Designing a minibinder against YusV

A histidine stands out on this site of YusV, a probable siderophore transport ATP-binding protein from Enterobacteriaceae. It sits in a loop just beyond a hydrophobic strand, and the 78-residue minibinder slots its own first strand between that target strand and another.

Target sequence, possibly one domain of the protein: MSELNRERGFTLAAVLHDLNQACRYATHLIALRDGRIVAEGAPKEIVTPELIEAVYGLRCMIIDDPVAHTPLVVPLGRR

Starting binder: QPRRYNVLIADLDYDPDDPDDPPYGPDPNDPDYTRIEVEFENGNVIELLVSKRWRRSPRGRRLIPLIVEAVRRWLAAQ

Folding the sequences together gives this model.
Amino acid sequence: MSELNRERGFTLAAVLHDLNQACRYATHLIALRDGRIVAEGAPKEIVTPELIEAVYGLRCMIIDDPVAHTPLVVPLGRR
Amino acid sequence: QPRRYNVLIADLDYDPDDPDDPPYGPDPNDPDYTRIEVEFENGNVIELLVSKRWRRSPRGRRLIPLIVEAVRRWLAAQ
Repeated sequence: MSELNRERGFTLAAVLHDLNQACRYATHLIALRDGRIVAEGAPKEIVTPELIEAVYGLRCMIIDDPVAHTPLVVPLGRR
Repeated sequence: QPRRYNVLIADLDYDPDDPDDPPYGPDPNDPDYTRIEVEFENGNVIELLVSKRWRRSPRGRRLIPLIVEAVRRWLAAQ
């Protein structure tokens, strides 16, 4: 009896290093840097050019992923 | 009561140019992945998927408790 309850309700958590894949699949996204949580929430709420530049030093734009309709980070190049 | 969610953790300190950092994939069927089942006191259960190499690394060992606590807090608020 207890096996059935476990199979139906568990939450999958996974560690990714590719932010665009995380944006595509996450209900809730947790961004970690320097051993601490720097942002947490739905991808559309937290994935902004300001966050990406602050974390990576990378200018970018955020567009709608044409397949998944989630945020897609597009680097603008380094200066 | 429990609901299925995808909680994804982006480890932004990862250096893809470091040959000793494991490449990371979202493929749970990859034999280099490991699954950690955690049951919380309120009955919520998560399955945490991480690469075996990252789990054993100093960064992974430090971050896993932080990740588990963050997921616990978020699930409790749902």

All structures and binding effects here are computed estimates, which only experiments could confirm.

The first mutant is Ala70→Gly, in the binder's second helix, where alanine grazes target Ile30, Ile37 and Glu40. With this replacement, the binder ends up with far worse predicted binding. No reliable complex emerges, perhaps because glycine destabilizes the helix and its packing.

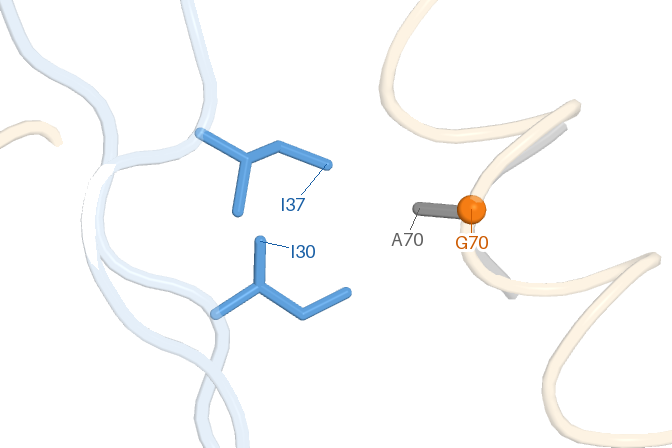
Ala70→Gly overlaid on the earlier pose near target Ile30 and Ile37, with the old side chain gray, the new residue orange and target residues blue. Dashes in these pictures mark polar contacts in a single prediction; only those that persist from model to model count as bonds in the text.

Val7→Leu/Asp11→Gln alters the first strand. Val7 pairs its backbone with target Leu12 and Ala14 and rests on His28 and Ile30; Asp11 pairs with target Leu16 and touches His17. If both replacements are introduced, binding is predicted to weaken. Gln11 keeps its pairing, but Leu7 loses its backbone bonds and the binder shifts, suggesting that leucine is too bulky here.

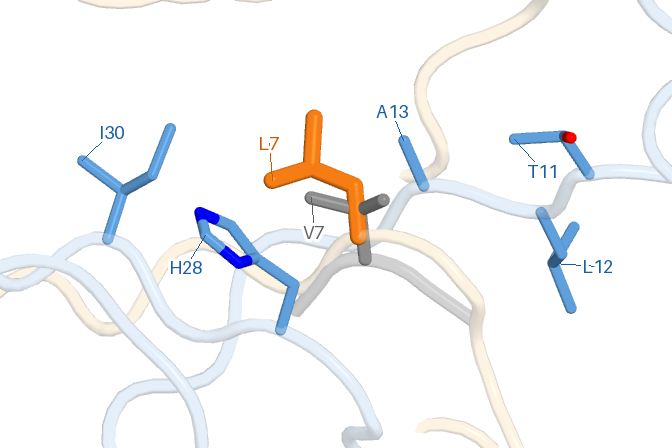
Val7→Leu among target Leu12, Ala13, His28 and Ile30.

Pro26→Leu changes a binder loop residue that skims target Leu16. In this variant, modelled binding is about as strong as in the working design, which stays unchanged. Leucine settles against Leu16 and its backbone hydrogen-bonds to target Gln21, gains possibly offset by losing proline's rigidity.

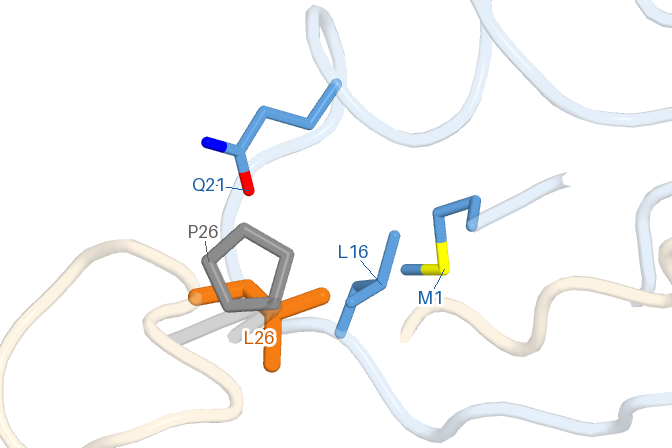
Pro26→Leu near target Met1, Leu16 and Gln21.

Ile9→Val/Ala10→Val changes neighbours in the first strand. Ile9 lies against target Val15, Ile30 and Leu32, while Ala10 pairs with the backbone of the latter two. As a result of these replacements, predicted affinity is lost. Val9 keeps the same partners and Val10 reaches target Leu19, but binder Leu49 and Leu75 lose packing elsewhere. This mutant cannot separate the effects of the two valines.

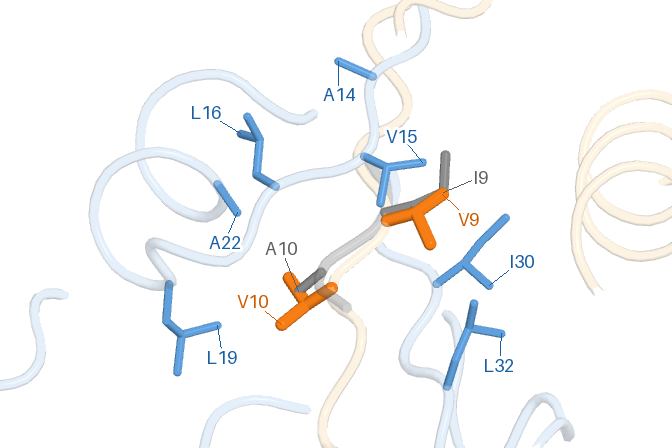
Ile9→Val/Ala10→Val with target Val15, Leu19, Ile30 and Leu32.

Asn6→Gln/Tyr24→Leu involves two binder loops. Asn6 hydrogen-bonds with target Tyr25, Thr27 and His28, and Tyr24 brushes target His17 and Asp18. As for this pair, the binder is expected to bind worse. Gln6 leans on Tyr25 instead of bonding to its backbone, and Leu24 finds no lasting contact. Lost backbone bonds at binder Val7 and Asp11 may explain the decline.

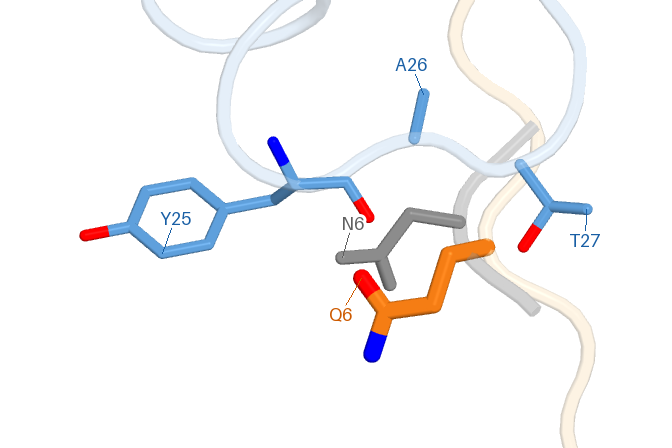
Asn6→Gln beside target Tyr25, Ala26 and Thr27, with the old binder overlaid on the new pose.

Asp13→Met replaces a binder loop residue that touches target Arg33 and hydrogen-bonds to the backbone of Asp34, close to that residue's negative charge. If methionine is introduced, computed binding weakens. It lies against both residues, but the lost hydrogen bond apparently outweighs any relief from charge repulsion.

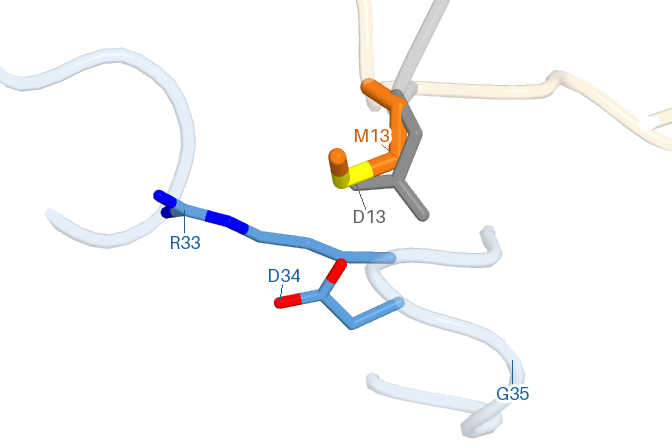
Asp13→Met beside target Arg33, Asp34 and Gly35.

Ile9→Tyr puts an aromatic ring where isoleucine meets target Val15, Ile30 and Leu32. In this variant, predicted binding is weaker than in the working design. Backbone pairing survives but the Ile30 contact goes, so the ring probably fits this aliphatic patch less well.

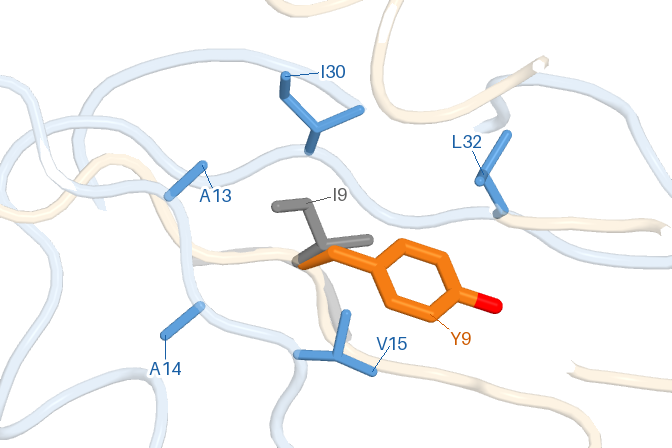
Ile9→Tyr among target Val15, Ile30 and Leu32.

Val7→Tyr enlarges the strand residue resting on target His28 and Ile30. As a result, predicted affinity falls sharply. The binder has no dependable placement, which, like the leucine mutant, suggests limited room at position 7.

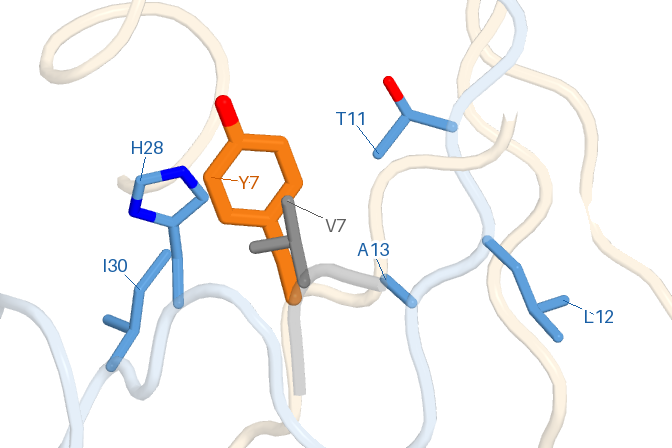
Val7→Tyr with target Leu12, Ala13, His28 and Ile30.

Asn6→Asp/Ile9→Leu changes both the asparagine bonded to target Tyr25, Thr27 and His28 and the isoleucine on the aliphatic patch. Here the binder ends up with worse modelled binding. Asp6 turns to target Thr11 and Leu12 while staying paired with His28, and Leu9 keeps all of isoleucine's partners. The contacts do not clearly explain the loss.

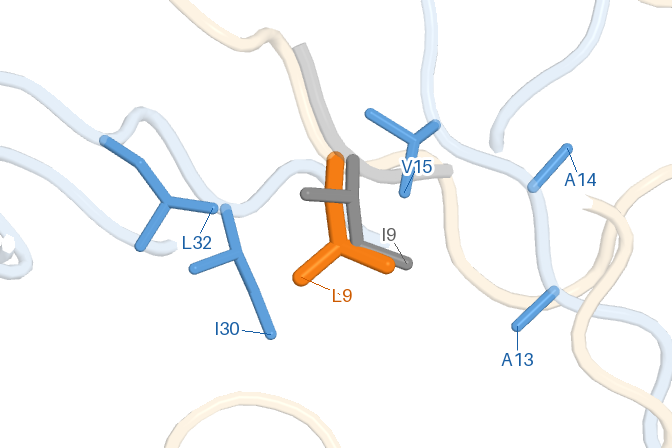
Ile9→Leu against target Val15, Ile30 and Leu32.

Ile9→Asp places a charge where isoleucine covers target Val15, Ile30 and Leu32. If it is introduced, binding is expected to weaken. The binder shifts, and Asp9 retains only backbone pairing with target Leu16, probably because a carboxylate is costly to bury among hydrocarbon side chains.

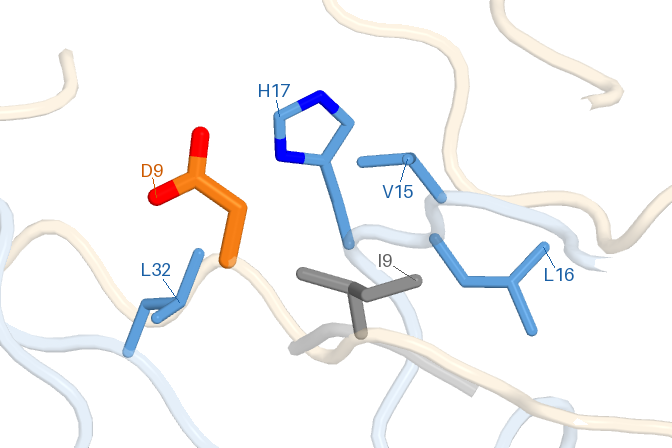
Ile9→Asp near target Val15, Leu16, His17 and Leu32, with the old binder overlaid on the new pose.

Asn6→Asp/Trp54→Tyr combines the loop replacement near target Tyr25 and Thr27 with one in the binder's first helix, where tryptophan contacts target Val15. In this variant, predicted binding is stronger, and it becomes the working design. Tyr54 keeps Val15 and adds target His17, Asp6 again bonds to target Leu12, and binder Tyr5 lies along target Leu12, Ala13 and Ala14. Since Asp6 also appears in the weaker Leu9 mutant, its companion seems to matter, but neither replacement is tested alone.

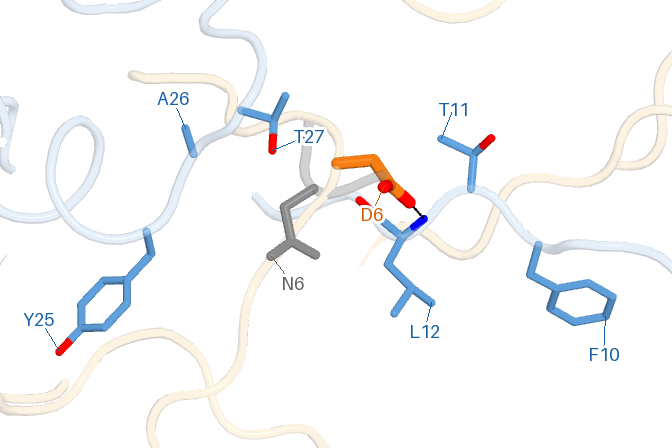
Asn6→Asp with target Thr11, Leu12, Tyr25 and Thr27.

Leu8→Asp changes a first-strand residue nestled among target Ala14, Leu16, Ala22, Tyr25 and Ala26. As a result, much of the predicted affinity is lost. No trustworthy complex is found, presumably because aspartate leaves this hydrophobic pocket underfilled and brings an unpaired charge.

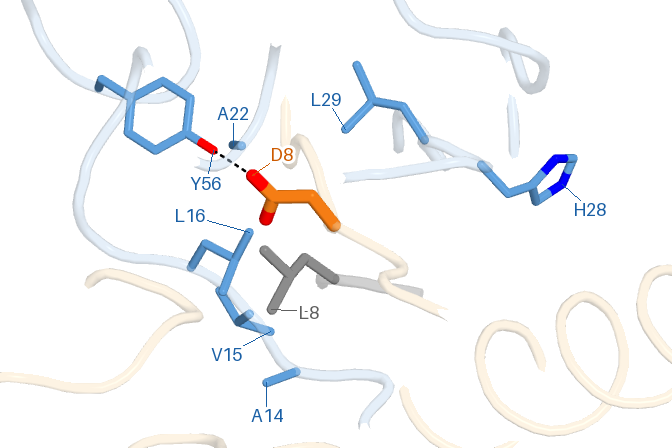
Leu8→Asp with target Ala14, Leu16, Ala22 and His28.

Arg4→Gln/Pro26→Trp alters two binder loops. Arg4 only grazes target Leu12, Tyr25 and Thr27, whereas Pro26 now sits against target Ala14 and Leu16. As for this pair, computed binding ends up worse. Gln4 remains peripheral, Trp26 keeps only Leu16, and binder Tyr5 and Pro22 lose backbone hydrogen bonds. Either replacement could be disturbing the loops.

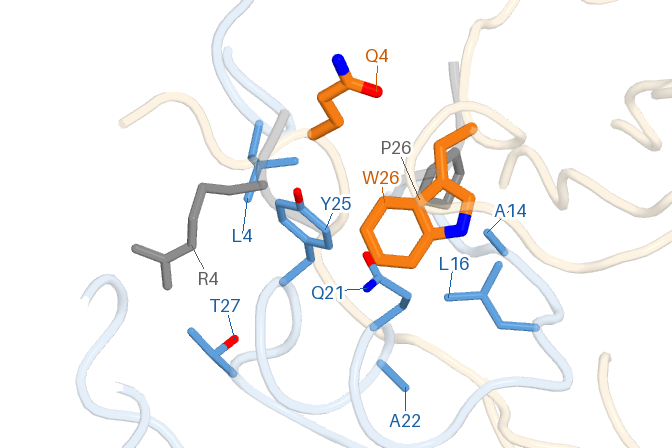
Arg4→Gln/Pro26→Trp with target Ala14, Leu16, Tyr25 and Thr27.

Leu12→Ser/Gly25→Ala also falls in loops. Binder Leu12 makes backbone bonds with target Leu32 and Arg33 and touches Val55, while Gly25 skims target Gln21 and Tyr25. If both are introduced, binding is predicted to weaken. Ser12 hydrogen-bonds to the backbones of Leu32 and Val55, and Ala25 meets Tyr25. However, binder Asp13 loses a salt bridge to Arg33, and binder Asp11 and Asp18 lose contacts with target His17, which may outweigh those gains.

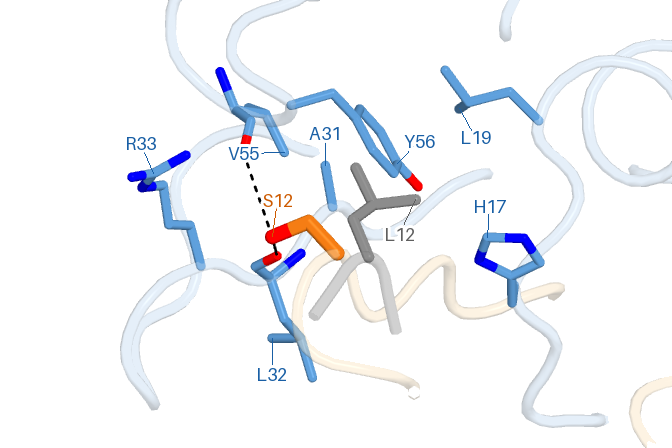
Leu12→Ser near target Leu32, Arg33, Val55 and Tyr56.

Arg4→Ala/Arg59→Met removes two marginally engaged arginines, one near target Leu12, Tyr25 and Thr27, the other on the second helix near target Gly35. In this variant, modelled binding is far weaker than in the working design. Ala4 hardly reaches the target, Met59 has no stable contact, and binder Asp13 again loses its salt bridge. The direct contacts do not explain so large a drop; losing positive charge might contribute.

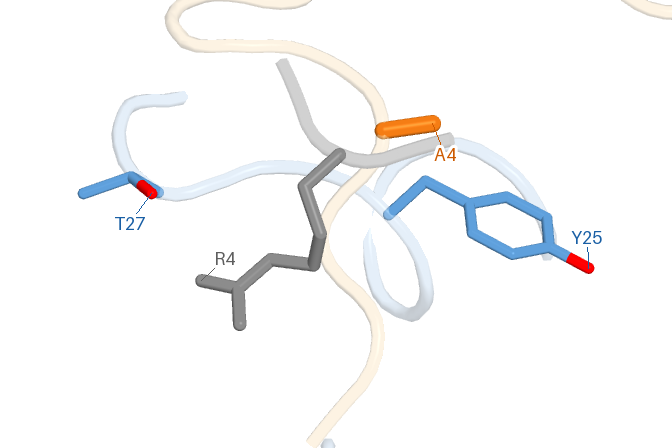
Arg4→Ala beside target Tyr25 and Thr27.

Asp21→Tyr replaces a binder loop residue that rests on target Leu16 and His17 and hydrogen-bonds to the backbone of target His17 and Asp18. As a result, predicted affinity is lost. Tyrosine merely leans on His17, suggesting that the small carboxylate is better at securing this target loop.

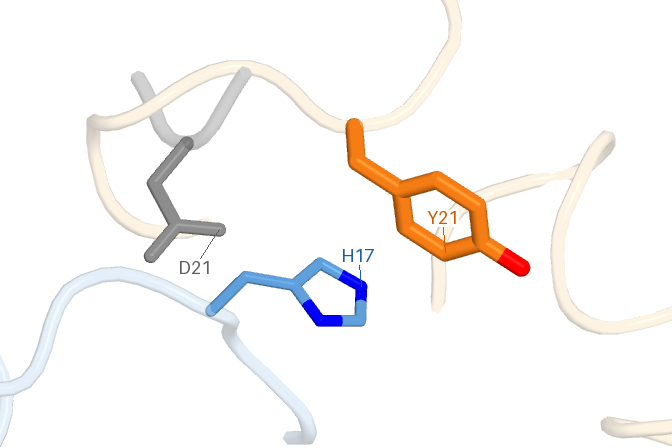
Asp21→Tyr at target His17, with the old binder overlaid on the new pose.

Ala10→Val, now without a change at position 9, enlarges the strand residue paired with target Ile30 and Leu32. With this replacement, the binder ends up with better predicted binding, and it is kept. Val10 preserves the pairing and adds packing against target Leu16, His17 and Leu19, probably filling space that alanine leaves open. This points to Val9 as the liability in the earlier pair, although the background also differs.

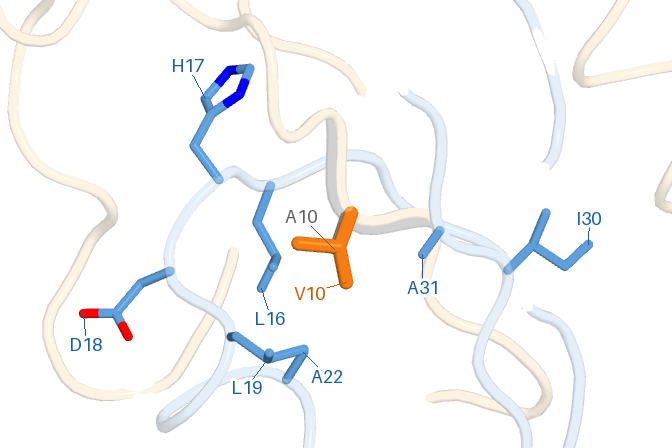
Ala10→Val among target Leu16, His17, Leu19 and Ile30.

The best design overall carries Asn6→Asp/Ala10→Val/Trp54→Tyr and is predicted to bind far better than the start: QPRRYDVLIVDLDYDPDDPDDPPYGPDPNDPDYTRIEVEFENGNVIELLVSKRYRRSPRGRRLIPLIVEAVRRWLAAQ

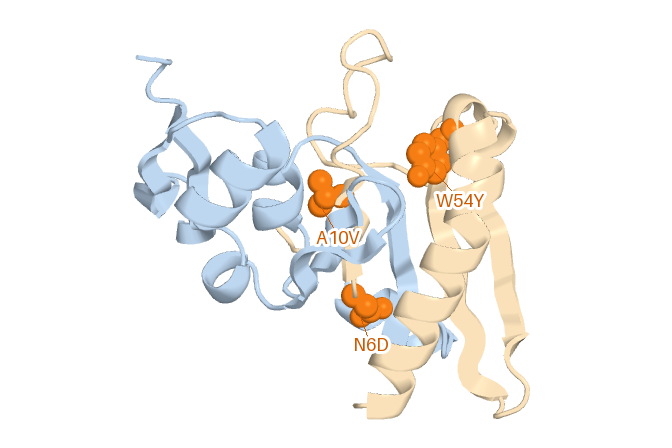
The final complex, with the target pale blue, the binder pale orange and the side chains that differ from the start as orange spheres.

For this target, the predictions favor a binder strand paired on both edges, with closely fitted aliphatic side chains: compact valine at 7, leucine in the pocket at 8, isoleucine at 9 and valine at 10. Around that core they favor aspartates at binder positions 13 and 21, which bond to target loop backbones, and Asp6 with Tyr54, supported only as a pair.

They disfavor charge at binder positions 8 and 9, aromatic bulk at 7 and 9, and glycine at 70. Paired mutants also suggest keeping binder Leu12, Arg4 and Arg59, so a residue with little target contact is not automatically free to change.